Mutations at the interface between an antibody Fv and a PLAT domain-containing protein

A surface that mixes acidic, basic and nonpolar side chains poses a difficult chemical problem: a binder must compensate the charges it removes from water without crowding like charges together. The target, a PLAT domain-containing protein from Pseudonocardiaceae (possibly a single domain of it), presents such a site, built mainly from helices and loops. Nothing here has been tested at the bench, and all structures and binding effects are computed.

Target sequence: MTDELTTGIASALTEAAPDGWAKVSLTVSATVLAYDYATEIRLADGRSGDIDLPAEVRGGFRELRTRMYEPGRGTWFSAKIVLTPGVAPEFTFNFDEDPKWWPPLHPTTFTRDLETFPRDEQHVPAWLRNLVAQGTQLERERDTPA

Starting Fv: VH: QVQLQESGPGLVKPSETLSLTCTVSGFSLTNYRFHWVRQAPGKGLEWLGVIKQDGTTKYNTPFTSRLTISVDTSKNQFSLKLSSVTAADTAVYYCARGDPYDSDHWGQGTLVTVSS VL: EIVLTQSPDFQSVTPKEKVTITCRASQSVKPWLHWYQQKPDQSPKLLIKHGNILDSGIPSRFSGSGSGTDFTLTINSLEAEDAATYYCQQDLKRMWTFGQGTKLEIK

This is the structural model for those sequences.
């Protein structure tokens, strides 16, 4: 399973948190082309904090995405970890909802992602199906002589 | 670990054929395209051509009459032959894996000098 | 066939400054425009793919923007290690074109 990866991610994120942290929230949006890391840090005095994400956290989420792949069902498109002092780390994973990239990723990104992490038809959400279809058409046009 | 390594003679005489090999390892060759790029001393990057595992090629127009790119899948190797070389063909030659969805990977390059 | 023109050819810059390099394509290459960094005696290193997506491990001070024919690479707070030559590259039809390069030097 993935318990060692999630434990390692949580530990590395805790060590990187700024002094006086009261809550750390990290949202990861991912495809094979791109990973986006959005942090929100609240300090005990109520101010916002900053964090420099360690390579171990970034690498851990990349590995976690691969290990959580289930043949026919795919892998997650976004993940969230929330840390609160004295509370067990809270992870959530989004397999099926549109993570709503901004700026939008090119549709071919999702075509490649589905080729890398295939899903049975019944597990392909409509938003993903639409982007994959657009990306497939664009790749076909790219291979056509001018 | 993904690796590409260029090999071949460092010195080639004018009018002869430059011959290089790129050996690849650490990944499946399927679905990847492999490029040859060169760089004359002090100059920019110049694309030569591309090959797929099935042997399909595309060449940069100035090189179509002199350039052959080939593949030996049993050895995980891609080769470049450039005929009728002159001093203008002196350059560092790179092979590179081209897949915009994965990180690109380049060999470390090999210098080929064309001289008598 | 597809020509990429970079500007400037050369720039001498002070650490901590913001640096902007442009690349103009002779036709639309969206999204197939990438940026490379090359240090002396090294292979080119991919920085930015699809115009604005940082490759894994690239520092956040690098960013890319633009679409269609006009693209920009930005270094928001230049560090000494960023002294290098930068190339834009397109692969719209699986055939590559490189810009002529932009050399950045410190000072």
């Amino acid at each position: 399973m993935t318990d060692e990866l999630t434990t390692g991610i949580a530990s590395a994120l805790t060590e990187a948190a700024p002094d006086g942290w009261a809550k750390v929230s990290l949202t990861v949006s991912a495809t094979v082309l791109a990973y986006d890391y959005a942090t929100e840090i609240r300090l005990a005095d109520g101010r916002s904090g900053d964090i420099d994400l360690p390579a171990e956290v970034r690498g851990g989420f990349r590995e976690l995405r691969t290990r959580m792949y289930e043949p026919g069902r795919g892998t997650w498109f976004s993940a969230k970890i929330v840390l609160t002092p004295g509370v067990a780390p809270e992870f959530t994973f989004n397999f099926d909802e549109d993570p709503k990239w901004w700026p939008p990723l090119h549709p071919t990104t999702f075509t490649r992602d589905l080729e890398t992490f295939p899903r049975d038809e019944q597990h392909v959400p409509a938003w993903l199906r639409n982007l994959v279809a657009q990306g497939t058409q664009l790749e076909r046009e790219r291979d056509t002589p001018a | 670990q993904v690796q590409l390594q260029e090999s071949g003679p460092g010195l080639v005489k004018p009018s002869e054929t430059l011959s290089l090999t790129c050996t690849v390892s650490g990944f499946s060759l399927t679905n990847y395209r492999f490029h040859w790029v060169r760089q004359a001393p002090g100059k920019g990057l110049e694309w030569l051509g591309v090959i797929k595992q099935d042997g399909t090629t595309k060449y940069n127009t100035p090189f179509t009459s002199r350039l052959t790119i080939s593949v030996d899948t049993s050895k995980n190797q891609f080769s470049l032959k450039l005929s009728s070389v002159t001093a203008a063909d002196t350059a560092v030659y790179y092979c590179a894996r081209g897949d915009p969805y994965d990180s690109d990977h380049w060999g470390q390059g090999t210098l080929v000098t064309v001289s008598s | 066939e597809i020509v990429l023109t970079q500007s400037p050819d050369f720039q001498s810059v002070t650490p901590k400054e913001k640096v902007t390099i442009t690349c103009r394509a002779s036709q639309s290459v969206k999204p197939w425009l990438h940026w490379y960094q090359q240090k002396p005696d090294q292979s080119p290193k991919l920085l930015i793919k699809h115009g604005n997506i940082l490759d894994s491990g690239i520092p956040s001070r690098f960013s890319g923007s633009g679409s269609g024919t006009d693209f920009t690479l930005t270094i928001n707070s230049l560090e000494a290690e960023d002294a290098a030559t930068y190339y834009c590259q397109q692969d719209l039809k699986r055939m590559w074109t490189f810009g002529q390069g932009t050399k950045l030097e410190i000072k």

Numbering is sequential along each chain, not by an antibody scheme. Binder residues are marked VH or VL, and unmarked residues belong to the target. At the start, VH D99 forms a salt bridge with R112, VL D91 with R142 and VH R33 with D143, while VL W32 rests against T108 and R142. Each design is made from, and compared with, the best so far, called the working design.

1. With VH D99->L + VL S56->L + VL D91->G, the modelled interface deteriorates sharply. The mutations remove the carboxylates paired with R112 and R142, whereas VL S56 only grazes R62. The variant cannot be placed reliably on the target. Loss of charge pairing is the likely cause, although no mutation is isolated. The starting Fv remains the working design.

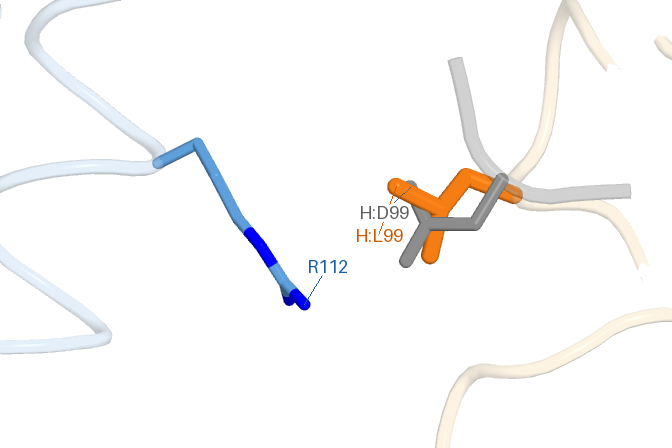
VH D99->L beside target R112, overlaid on the earlier pose, with the old side chain gray, the new one orange and the target blue. Each close-up shows one of several predicted models, with close polar atoms joined by dashes; only those that persist from model to model count as bonds in the text.

2. VL P31->G is predicted to strengthen binding greatly. The proline in CDR-L1 lies against H106, which glycine hardly reaches. However, neighboring VL K30 gains a backbone hydrogen bond to H106, contact with L138 and a salt bridge with E141, while VL K49 loses its hydrogen bond to the L33 backbone. Removing the rigid ring plausibly lets the loop settle into a better position. This becomes the working design.

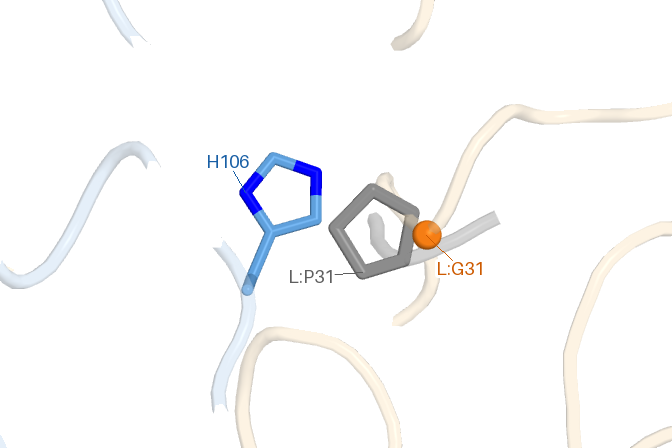
VL P31->G beside target H106.

3. VH G98->E + VL L92->F + VL W96->Y outperforms the working design in silico. VL F92 lies across E141 and R142, replacing the leucine's backbone hydrogen bond to R142. VH E98 just reaches R142, and neither residue at VL 96 makes a steady contact. Elsewhere, VH P100 and VH D102 gain polar contacts with R112, and VH Y101 with T116, while some light-chain contacts lapse, including the VL D91 backbone hydrogen bond to R142. Aromatic packing and a better-seated CDR-H3 may both contribute. All three mutations are carried forward.

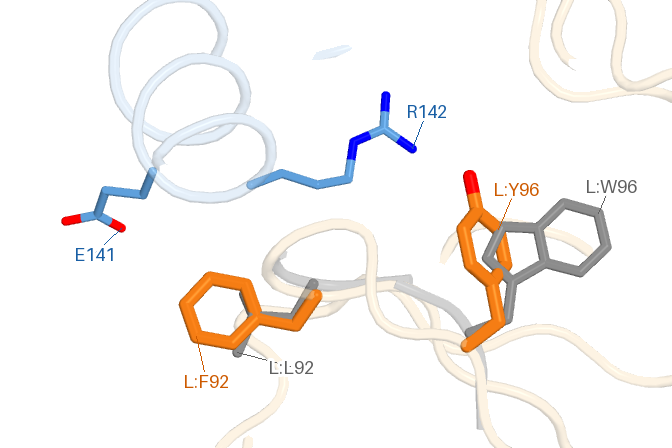
VL L92->F and VL W96->Y with target E141 and R142.

4. VL W32->E is predicted to be strongly deleterious. The tryptophan spans H106, T108, L138, E139 and R142, and with glutamate no dependable binding mode emerges. A small charged side chain probably cannot replace the broad indole surface, and it may also repel E139. The tryptophan stays.

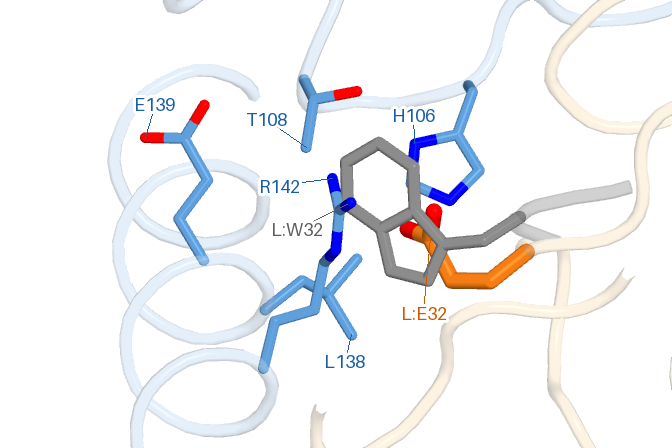
VL W32->E among target H106, T108, L138, E139 and R142.

5. With VH K58->R + VL R94->M, the modelled interaction gets stronger. VH R58 settles against P145, which the lysine only brushes. VL R94 pairs with D143 but holds a positive charge near R142; methionine keeps the main-chain hydrogen bond with R142 and rests against D143. VH E98 now forms a salt bridge with R142, and VH P100 packs against R112. In exchange, VH D102 loses its salt bridges to both arginines, VH Y101 loses its bond to T116, and VH R33 comes near the like-charged R142. Relief of repulsion at VL 94 and added packing may each help. Both mutations are kept.

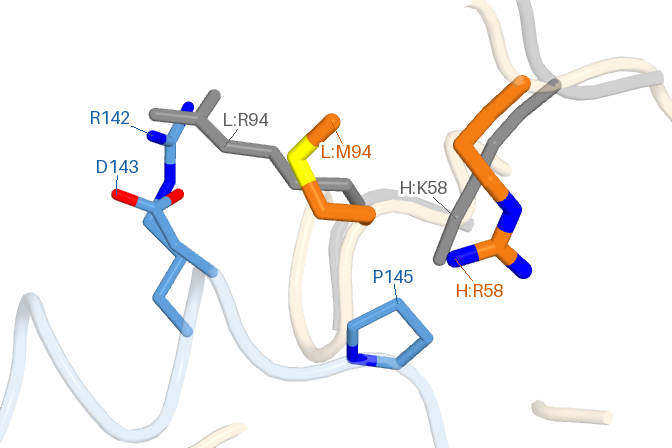
VL R94->M and VH K58->R with target R142, D143 and P145.

6. VH T30->S + VL K93->R is predicted to be neutral. VH 30 has no stable target contact in either form. VL R93 keeps the main-chain hydrogen bond with R142, adds one to the T144 backbone and reaches A146, while VL I53 gains contact with L33. These additions bring no evident benefit, and the working design is unchanged.

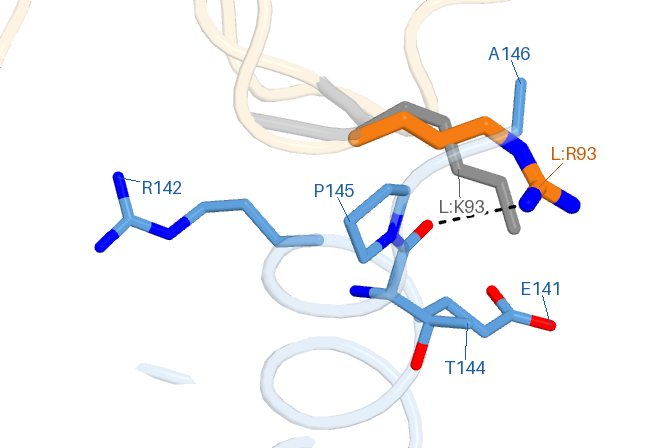
VL K93->R with target E141, R142, T144, P145 and A146.

7. VH Q53->K + VL K93->R performs on a par with the working design in silico. Neither glutamine nor lysine at VH 53 engages the target steadily. VL R93 again retains the bond with R142 and touches A146, and VL I53 again meets L33. Neither mutation is adopted.

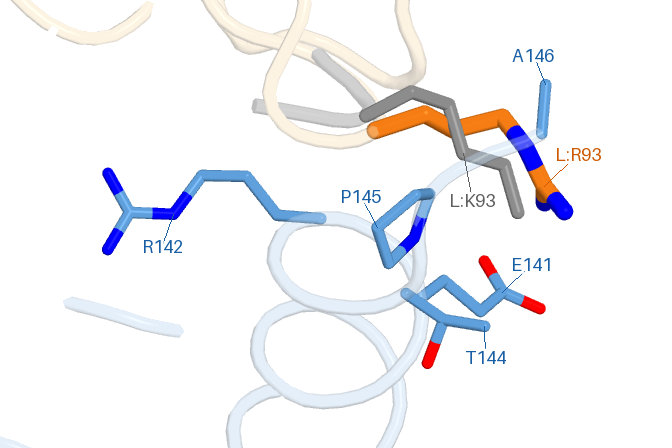
VL K93->R near target R142, T144 and A146.

8. VL K93->R alone leaves predicted binding essentially unchanged. The main-chain bond with R142 persists, and the A146 and L33 contacts recur. This suggests that VL 93 contributes chiefly through its backbone and that reaching the target's terminal residue is worth little. Lysine is retained.

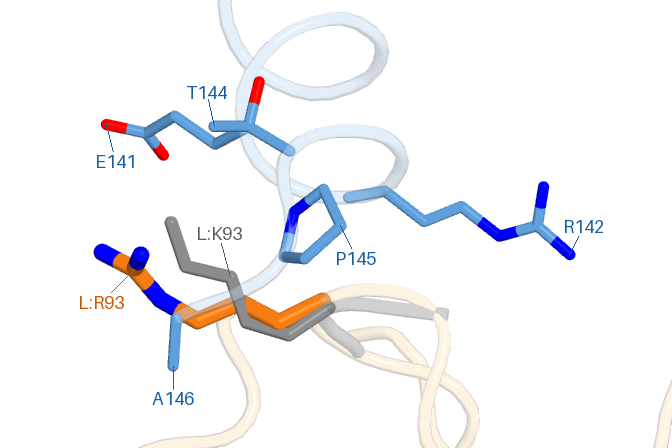
VL K93->R alongside target E141, R142 and A146.

9. VL N52->R + VL F92->E + VL Y96->Q underperforms in silico. VL R52 trades the asparagine's hydrogen bond to the P104 backbone for bonds to the W102 and P103 backbones, plus packing against W101, P103 and L105. Meanwhile VL E92 only skims E141 and R142, VL Q96 loses the tyrosine's faint contact with R142, and VH P100 no longer hydrogen-bonds to R112. Replacing an aromatic ring with a carboxylate near E141 may outweigh the new contacts, but the effects cannot be separated. The design is set aside.

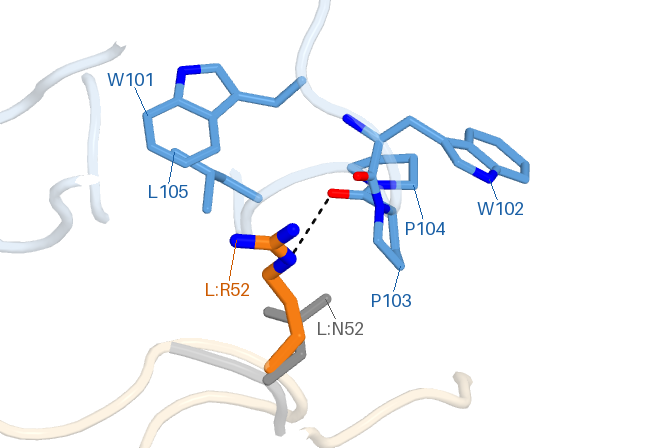
VL N52->R with target residues W101 through L105.

10. With VH L29->I + VL K93->R, the modelled interaction stays about as strong. VH 29 makes no lasting target contact before or after, and VL R93 once more adds A146 to the existing main-chain bond with R142. The working design stands.

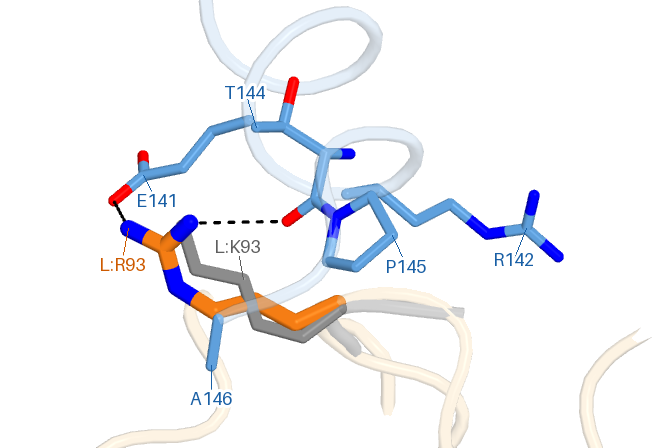
VL K93->R beside target R142, P145 and A146.

11. VH R58->K + VL W32->F + VL K93->A is predicted to weaken binding. VH K58 largely withdraws from P145. VL F32 keeps most of the tryptophan's contacts but not E139, and VL H50 loses T108. VL A93 preserves the main-chain bond with R142. The smaller ring and the loss at P145 are both plausible causes, apparently not offset by new contacts from VL K30 to L138 and from the VL D91 backbone to R142. None of the mutations is kept.

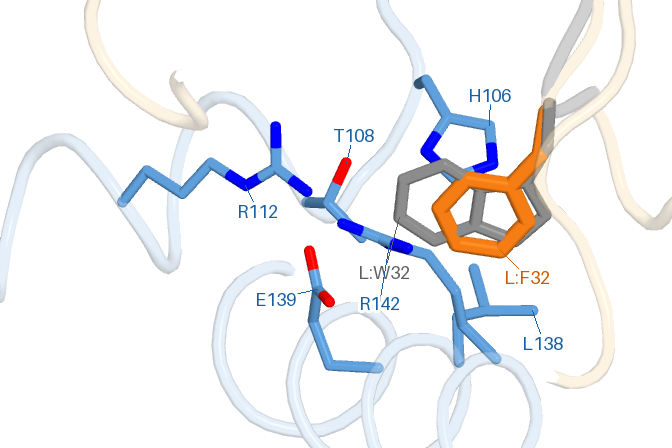
VL W32->F among target H106, T108, R112, L138, E139 and R142.

12. VL K30->R + VL F92->Y has no appreciable effect on predicted binding. VL R30 maintains the backbone hydrogen bond to H106 and the salt bridge with E141, and adds contact with L138. VL Y92 covers E141 and R142 as phenylalanine does. Each mutation conserves the chemistry of its position, which probably explains the tie. The working design is retained.

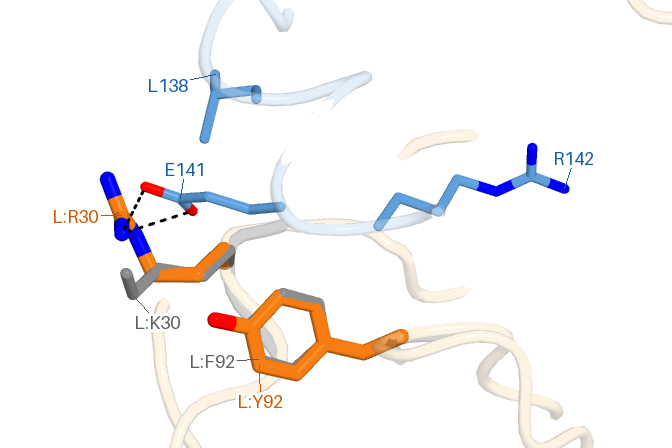
VL K30->R and VL F92->Y with target L138, E141 and R142.

13. VH P100->F + VL G31->T underperforms in silico by a wide margin. VH P100 normally lies against R112 and hydrogen-bonds to it through the backbone, while VL G31 sits at the edge of H106. The variant yields no trustworthy pose, so its contacts are unknown. Added bulk or altered backbone preferences could disturb either loop. Both mutations are discarded.

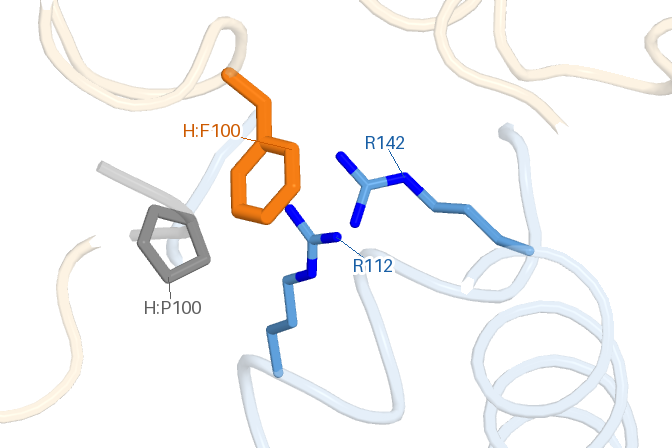
VH P100->F overlaid on the earlier pose, with target R112 and R142.

14. With VH E98->D, the modelled interaction gets weaker. Aspartate still forms the salt bridge with R142, but the VH P100 backbone bond to R112 disappears. New contacts from VL I53 to T109 and from VL K93 to A146 do not compensate. The shorter side chain may shift CDR-H3 as it reaches for R142. Glutamate stays.

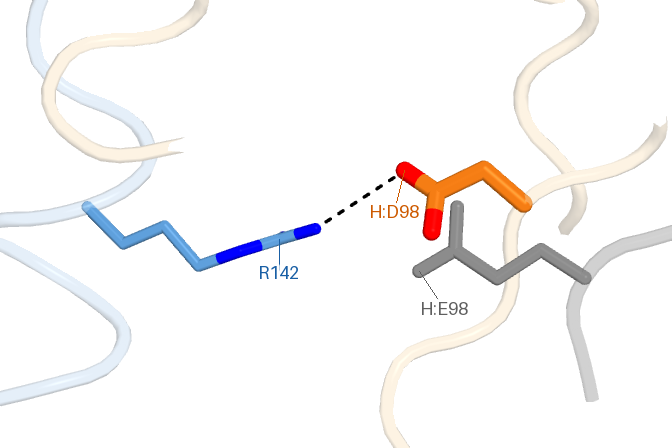
VH E98->D beside target R142.

15. VH Y101->R is predicted to be neutral. Arginine lies against R112 as tyrosine does, but the tyrosine's hydrogen bond to E115 is lost, as is the VH P100 bond to R112. The contacts do not explain this tolerance, which suggests that losing the VH P100 bond need not be costly in itself. The mutation is not carried forward.

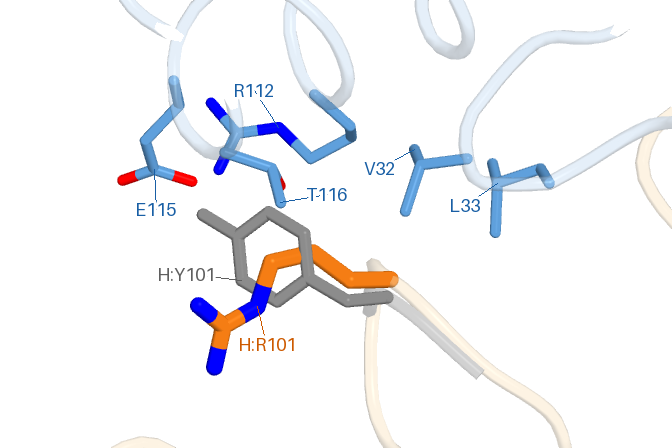
VH Y101->R with target V32, L33, R112, E115 and T116.

The best overall is design 5, which carries VH K58->R + VH G98->E + VL P31->G + VL L92->F + VL R94->M + VL W96->Y. It far outperforms the starting Fv in silico, and its interface is modelled with confidence.

Final Fv: VH: QVQLQESGPGLVKPSETLSLTCTVSGFSLTNYRFHWVRQAPGKGLEWLGVIKQDGTTRYNTPFTSRLTISVDTSKNQFSLKLSSVTAADTAVYYCAREDPYDSDHWGQGTLVTVSS VL: EIVLTQSPDFQSVTPKEKVTITCRASQSVKGWLHWYQQKPDQSPKLLIKHGNILDSGIPSRFSGSGSGTDFTLTINSLEAEDAATYYCQQDFKMMYTFGQGTKLEIK

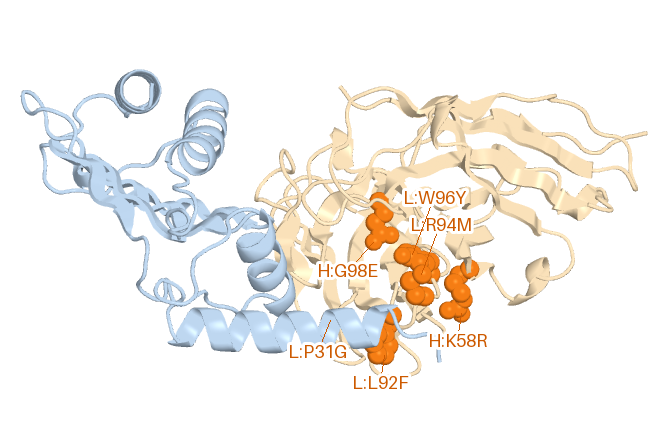
The final complex, with the target pale blue, the binder pale orange and the side chains that differ from the start as orange spheres.

The predictions favor a binder that surrounds R142 with acidic and nonpolar groups. VL D91 and VH E98 supply the salt bridges, with glutamate preferred over aspartate at VH 98. VL W32 provides a broad aromatic face, supported by phenylalanine or tyrosine at VL 92 and by main-chain hydrogen bonds from VL 93 and VL 94. Uncharged methionine at VL 94 and arginine at VH 58 are favored as a pair. Around this core, the models favor glycine at VL 31 and retain a basic VL 30 facing E141, VH R33 facing D143 and VH P100 against R112.

The predictions disfavor stripping out the aspartates at VH 99 and VL 91 together, or placing a carboxylate at VL 32 and possibly VL 92. They also disfavor enlarging VL G31 and VH P100 at once. Extra contact with the target's C-terminal residue brings no predicted gain.